Substitutions in a minibinder against a Chloroflexota clan AA aspartic protease

The target is a clan AA aspartic protease from Chloroflexota, possibly a single domain of a larger protein. The site consists mainly of strands and adjoining loops, and mixes exposed hydrophobic side chains with polar and backbone groups. All structures and outcomes described here come from computation, and none has been measured.

Target sequence: MGHIYVDSIIQSKDGERTVKMSVDTGSTFSMLPQALVAELAMMQLPGWKQKVELADGSVKEYPVAIGTIEVAGRKSTGERVLIAEVSEPVLGVLTLEALGLTVDPTTREVKASRSWQARGPWEARPIA

Starting 90-residue minibinder: EDIEMRRGLVSVDDPSSAALRRIIRAALRAVGRERIARFRFLRPDPETGVITRAVTFSPRDEEIARRLEPVPGSLLVVEVDGEPYTFQLE

The two are predicted to dock like this:
Amino acid sequence: MGHIYVDSIIQSKDGERTVKMSVDTGSTFSMLPQALVAELAMMQLPGWKQKVELADGSVKEYPVAIGTIEVAGRKSTGERVLIAEVSEPVLGVLTLEALGLTVDPTTREVKASRSWQARGPWEARPIA
Amino acid sequence: EDIEMRRGLVSVDDPSSAALRRIIRAALRAVGRERIARFRFLRPDPETGVITRAVTFSPRDEEIARRLEPVPGSLLVVEVDGEPYTFQLE
Repeated sequence: MGHIYVDSIIQSKDGERTVKMSVDTGSTFSMLPQALVAELAMMQLPGWKQKVELADGSVKEYPVAIGTIEVAGRKSTGERVLIAEVSEPVLGVLTLEALGLTVDPTTREVKASRSWQARGPWEARPIA
Repeated sequence: EDIEMRRGLVSVDDPSSAALRRIIRAALRAVGRERIARFRFLRPDPETGVITRAVTFSPRDEEIARRLEPVPGSLLVVEVDGEPYTFQLE
């Protein structure tokens, strides 16, 4: 669902940009178009990719970039994003969780999650 | 031994669990546990590059590093004051 947008500051070693990102709670990963990743010179480790199972059951691999994402004054470093052919940047569930943010289903606004302490480690589910 | 804490990517020529734990301990010594917001660990399949494990953990749970099992290409990010310090184990 692409009707919720937030301003995000995306930082790399070489600079930062404020971009409007579409919030998509149906997407596990945040996604950025290649042009933006290149413009920011985001860290892109050779050969690194992420397998994603799409809604139709097929599996697609995406190259990965690493960077810092800030939304609503909350920052997450070492944030994994997928490089994808998207018409606009996508803010996914893992990034929302890393920032402590959630979508209010009534107002359709991004807000702070309920107060809680950081828990122990968590792992992304592997995708075959 | 001490690991250089500098911004950007630092290569560590040792992909072992012992090396990963040394990096974590060195970061805790150099910066202090209270200034580290989190560690992030990413592990690729060394042949395909597909990320097979991604773990975020707090400095209070540093013993988790014993279970991460790095391989060549694994990445550790240490977040200090909102800034990433990144180590690649090779």

At the start, the binder's loop from T48 to I51 makes backbone hydrogen bonds with target K49, and binder L42, P44, I51 and L75 gather around target W48. Binder R40, V77, E79 and P84 meet the target stretch from S76 to E79. Substitutions always refer to the binder, and each variant is compared with its parent, the best design up to that point.

The first variant combines L42I, A54I and L75F. L42, on strand 2, rests against target W48; A54, on strand 3, grazes target R80 and A124; and L75, on strand 4, lies against target L45 and W48. The combination is computed to be strongly unfavorable. No reliable binding arrangement emerges. Added branching and bulk may crowd the interface, but the three effects cannot be separated.

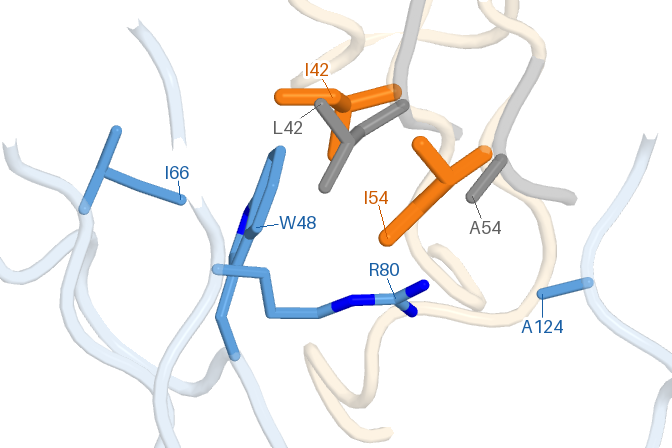
A54I and L42I laid onto the parent's pose near target W48, I66, R80 and A124, with old side chains gray, new ones orange and target residues blue. Each close-up shows one of several predicted models, with close polar atoms joined by dashes; a bond that most other predictions lack is treated as absent in the text.

Another variant pairs R60Y, at a loop position with no persistent target contact, with E79L on strand 4, where the glutamate hydrogen-bonds to and lies against target T77. This pair is computed to be highly unfavorable, and its placement on the target is uncertain. Leucine's side chain cannot make that hydrogen bond, a plausible cost, though R60Y may contribute.

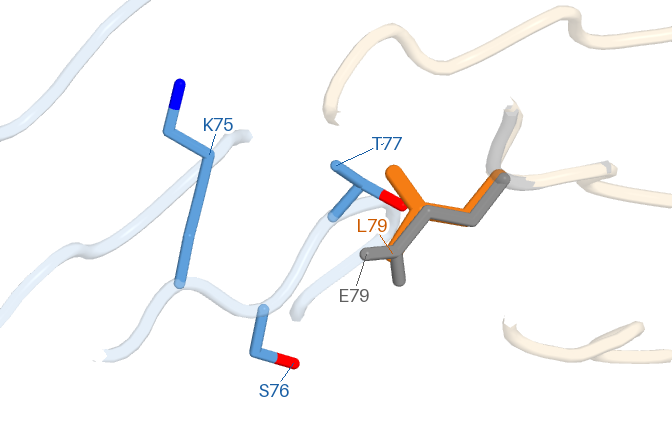
E79L laid onto the parent's pose beside target K75, S76 and T77.

E79Q alone changes the same partner of target T77 from an acid to an amide of similar size. Computation finds it strongly unfavorable, with no dependable pose. Since glutamine can still hydrogen-bond, the carboxylate itself seems to matter, perhaps as a stronger acceptor or as a charge near target K75. Leucine lacks it too.

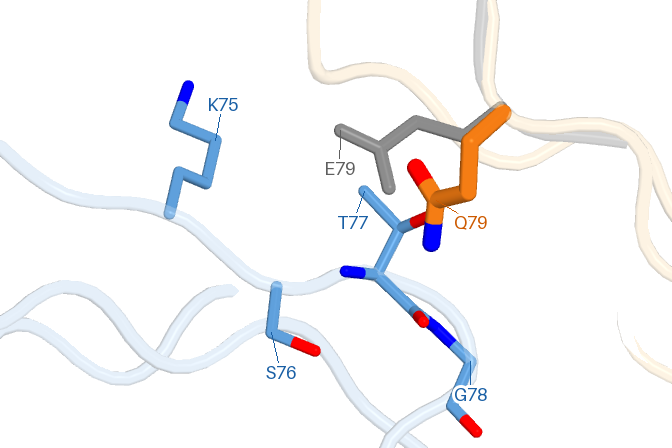
E79Q laid onto the parent's pose, with target K75, S76, T77 and G78.

A54S adds a hydroxyl to the strand 3 alanine that grazes target R80 and A124. It is computed to be unfavorable by a wide margin, and the binder has no well-defined placement. Such light contacts do not explain the loss. The position may need a side chain that is both small and nonpolar, which would also exclude the earlier isoleucine.

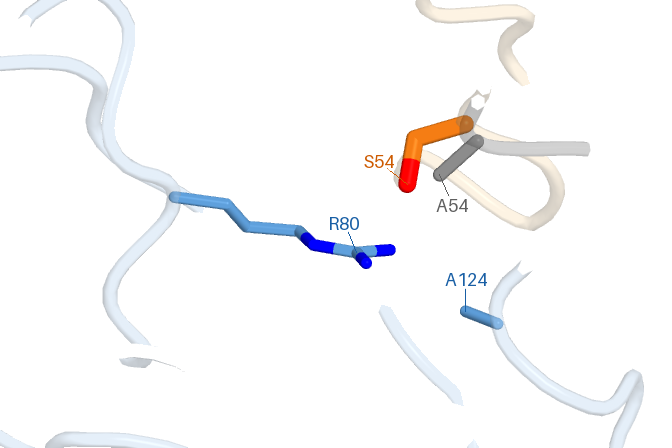
A54S laid onto the parent's pose near target R80 and A124.

E83Y replaces a strand 5 glutamate that only brushes target T77. The computed effect is strongly unfavorable, again without a trustworthy pose. The ring may fit poorly, or the charge may be useful near target K75, but the contacts establish neither.

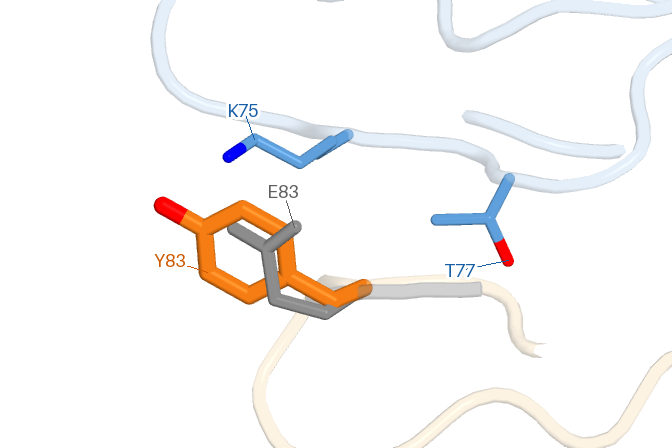
E83Y laid onto the parent's pose next to target K75 and T77.

R40N and V77K come together. R40, on strand 2, hydrogen-bonds to target S76 and the backbone of T77, lies over G78 and forms a salt bridge with target E79. V77, on strand 4, also covers target G78. The variant is computed to be very unfavorable and has no settled pose. Asparagine lacks arginine's reach and charge, while lysine puts a charge at a nonpolar contact, so either could be responsible.

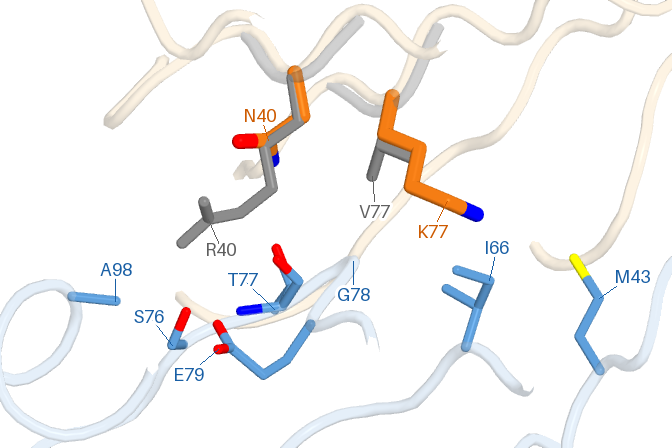
R40N and V77K laid onto the parent's pose, with target M43, I66, S76 through E79 and A98.

With the starting design still the parent, the next variant carries A27S, F39Y and T86Y. A27 in helix 1 and F39 in strand 2 have no lasting target contact, while T86 in strand 5 touches target M43. The set is computed to be strongly favorable and becomes the parent. Y86 keeps M43 and reaches target I66, and binder R40 gains a hydrogen bond to the backbone of target G78. S27 and Y39 stay clear of the target. An aromatic ring covering more hydrophobic surface is the likeliest explanation, although T86Y is not tested alone.

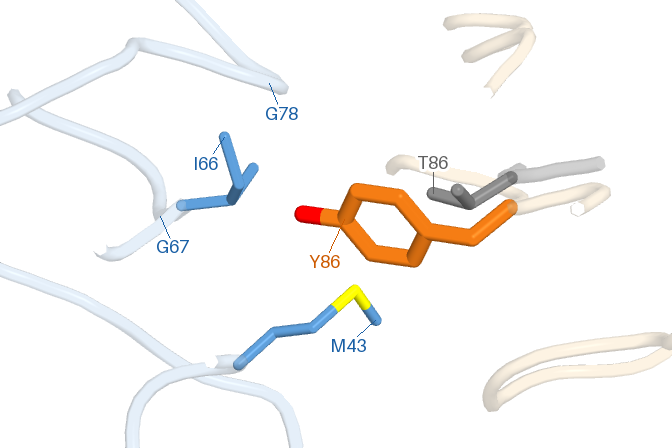
T86Y with target M43, I66, G67 and G78.

I3L and S58G both alter loops. I3 has no regular contact with the target, and S58 sits against target W122. Together they are computed to be favorable, and both are carried forward. L3 remains out of contact, G58 only skims W122, and binder R40 loses its new bond to target G78. The contacts do not account for the gain, which might instead reflect glycine's backbone freedom.

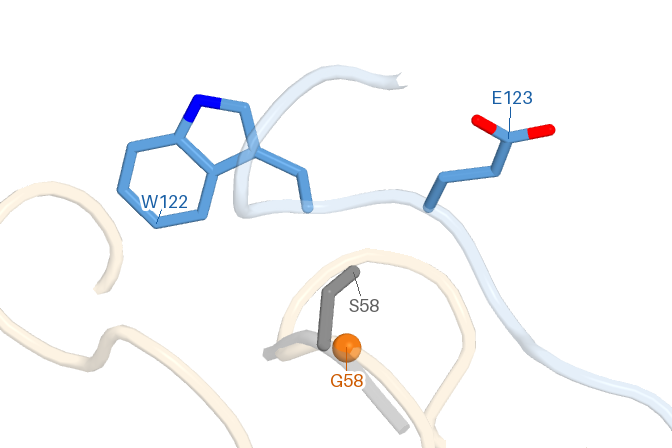
S58G beside target W122 and E123.

R35V, R53Q and R60Y replace three arginines. R35 and R60 are loop residues without stable target contacts, and R53 on strand 3 brushes target I127. This variant is computed to be unfavorable. None of the new side chains engages the target consistently. Binder I51 loses target V64, while binder R40 regains its bond to target G78. Lost packing or reduced positive charge could matter. A pose survives with R60Y here, which points toward E79L in the earlier pair, though the parent differs.

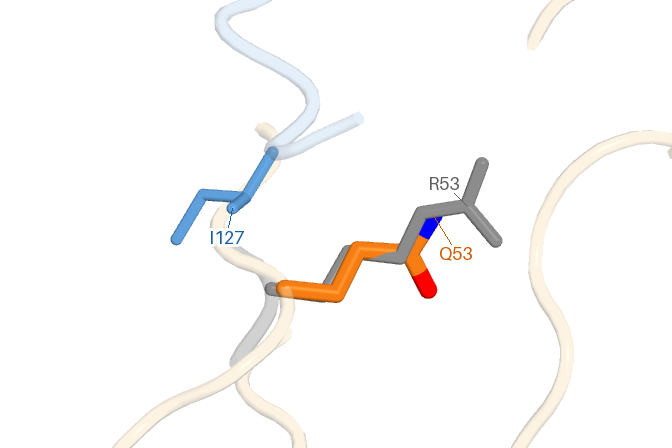
R53Q near target I127.

The following variant has E34D, R40L and L42I. E34 is in a loop off the interface, R40 makes its polar network along target S76 to E79, and L42 now touches target W48 and R80. The outcome is computed to be unfavorable. D34 stays out of contact and I42 keeps both partners, but L40 retains only the packing on target G78. Losing arginine's hydrogen bonds and salt bridge is the most evident likely cost.

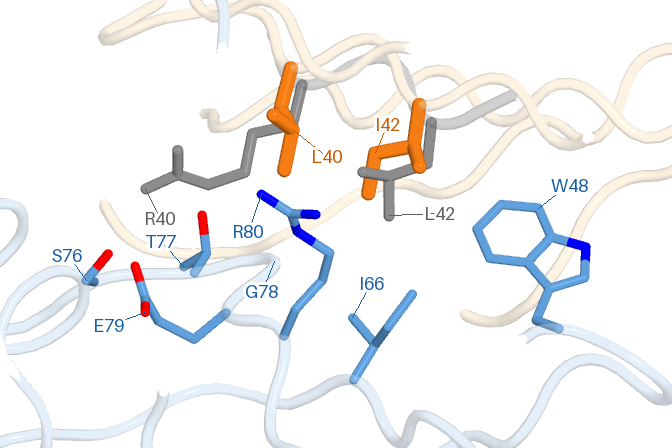
R40L and L42I with target W48, I66 and S76 through R80.

L75I and E83D are conservative substitutions, made where L75 meets target L45 and W48 and where E83 lightly touches target K75 and T77. The pair is computed to be unfavorable. I75 keeps the same partners, while the shorter D83 no longer reaches K75. That suggests a use for glutamate's reach and charge, consistent with E83Y, but isoleucine's branching could also worsen the fit.

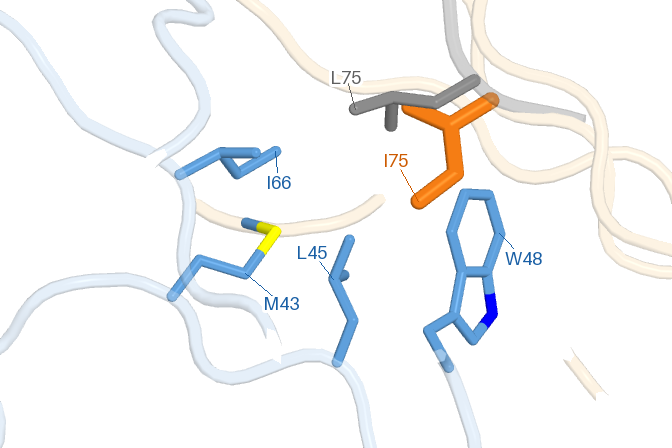
L75I among target M43, L45, W48 and I66.

V50N and P84L alter a loop valine lying against target K49 and K51 and a strand 5 proline lying against target T77. Their computed effect is severely unfavorable, leaving no credible pose. Asparagine may suit the lysines' hydrocarbon stems less well than valine does, and replacing proline relaxes a backbone constraint. Neither effect is isolated.

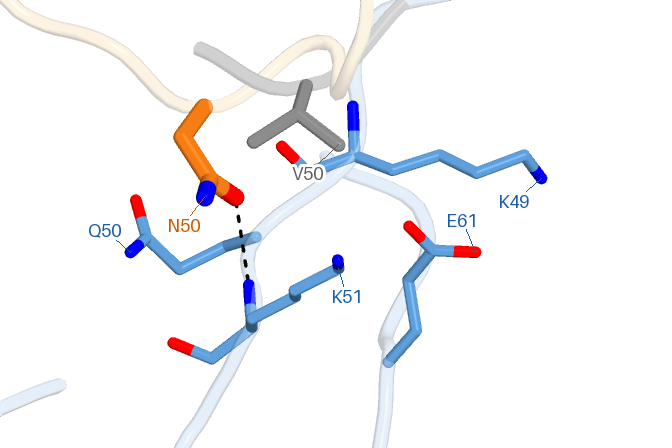
V50N with target K49, Q50, K51 and E61.

R40L returns with R53K and G73K. Besides R40's network along target S76 to E79, the old residues offer only glancing contacts, R53 with target I127 and G73, on strand 4, with target W48. This combination is computed to be unfavorable. The lysines keep those light contacts, and L40 again holds only target G78. Binder R38 picks up a hydrogen bond to the backbone of target T77, but binder I51 loses target V64 and binder V77 loses target G78. The new bond apparently cannot offset the losses.

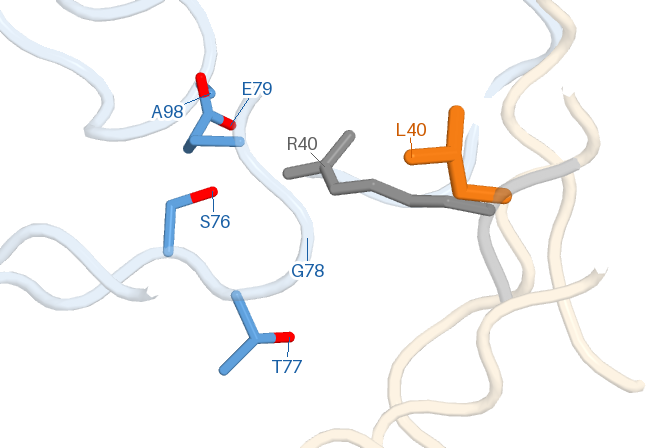
R40L beside target S76, T77, G78, E79 and A98.

A37T, I51E and E79M are made together. A37, on strand 2, has no sustained target contact. I51 packs against target W48, K49 and V64 and pairs its backbone with K49, while binder E79 hydrogen-bonds to target T77, including its backbone. The variant is computed to be strongly unfavorable. The pose shifts: T37 grazes target W122, E51 makes a backbone hydrogen bond to target R80 in place of the old contacts, and M79 merely rests on T77. Binder R40 loses target S76 and G78, binder T48 switches from target K49 to Q50, and binder L9 and V50 reach target L45 and W48 respectively. A charge in the hydrophobic cluster and the loss of the carboxylate at 79 could each displace the binder.

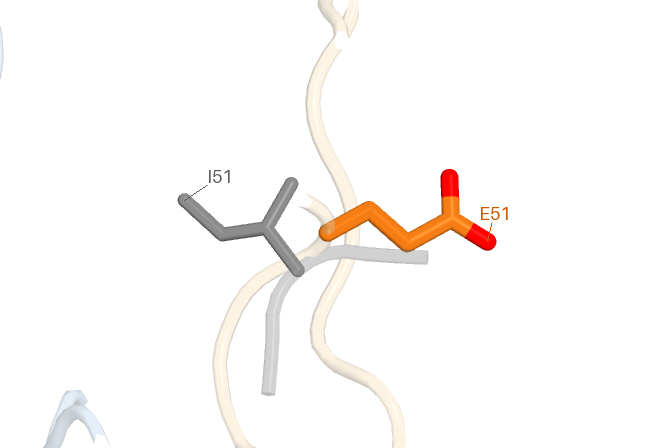
I51E with the parent binder laid onto the variant's pose, and no target residue near enough to draw.

L42M and P84Q replace the leucine against target W48 and R80 and the proline against target T77. The pair is computed to be unfavorable to a large degree. Yet M42 adds target I66, Q84 hydrogen-bonds to target T68 in place of the T77 contact, and binder R40 gains packing on T77. These additions do not explain the result. Both variants lacking P84 fare badly, which suggests that its rigid ring matters, though each carries another substitution.

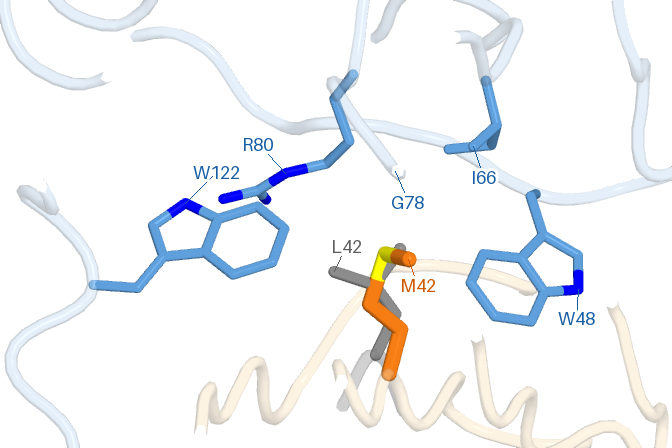
L42M with target W48, I66, G78, R80 and W122.

E34D and A37S, both off the interface, accompany I64V in helix 2, where the isoleucine just reaches target A124. The variant is computed to be about neutral and is not kept. None of the new residues makes a persistent target contact, so these small peripheral changes seem tolerated. This also makes E34D an unlikely cause of the earlier loss alongside R40L and L42I.

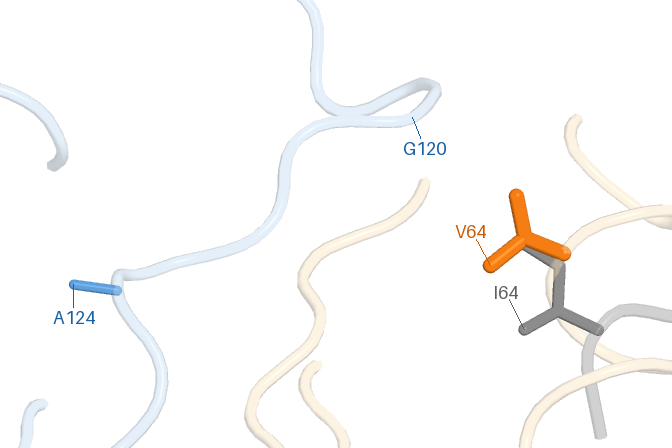
I64V near target G120 and A124.

L42Y alone changes the strand 2 leucine that lies against target W48 and R80. It is computed to be favorable and is kept. Y42 retains both contacts, adds target I66 and hydrogen-bonds to the backbone of target G78 and R80, while binder Y86 gains packing on G78. Tyrosine probably suits this spot because its ring covers hydrophobic surface and its hydroxyl reaches exposed backbone. Isoleucine and methionine offer no such hydroxyl, although neither is tested alone.

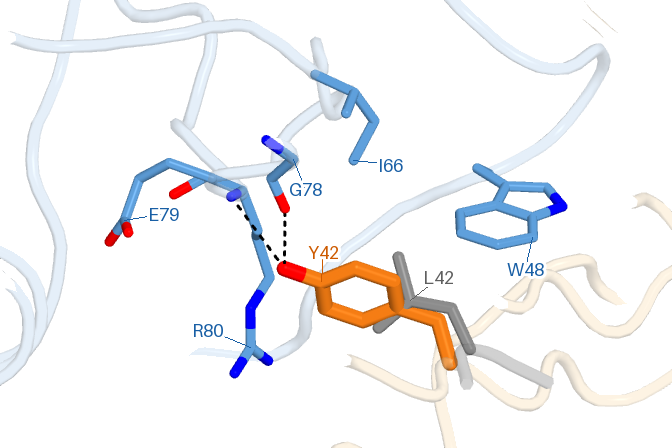
L42Y with target W48, I66, G78, E79 and R80.

That variant is the best design overall, carrying I3L, A27S, F39Y, L42Y, S58G and T86Y. It is computed to be far more favorable than the start, with a confidently predicted interface.

Final sequence: EDLEMRRGLVSVDDPSSAALRRIIRASLRAVGRERIARYRFYRPDPETGVITRAVTFGPRDEEIARRLEPVPGSLLVVEVDGEPYYFQLE

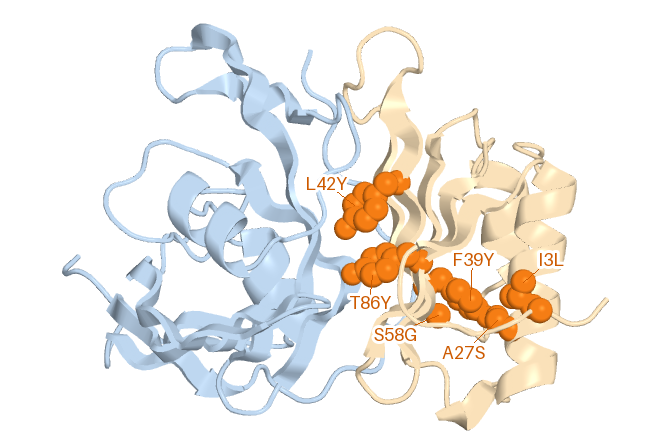
The final complex, with the target pale blue, the binder pale orange and the side chains that differ from the start as orange spheres.

For this target, the predictions favor hydrophobic cover over M43, L45, W48, V64 and I66. Binder P44, I51 and L75 supply it along with tyrosines at 42 and 86, of which Y42 has the more direct evidence. The binder loop from 48 to 51 should keep its backbone pairing with target K49, with nonpolar side chains at 50 and 51. Along target S76 to E79, the models favor arginine at binder 40, glutamate at binder 79 and 83, and the compact V77 and P84, although only the glutamates are tested singly. Binder 54 appears to need alanine. In the final model its backbone pairs with target A124, binder R53 forms a salt bridge with target E123, and binder V55, F57 and I64 pack on target P121.

The predictions weigh against neutralizing binder E79, placing a ring at 83 or enlarging A54 even to serine. Less directly, they argue against replacing R40 or P84 and against putting charges at 51 or 77. They also caution that extra contacts do not always improve a design, and that a lightly touching residue is not necessarily free to change.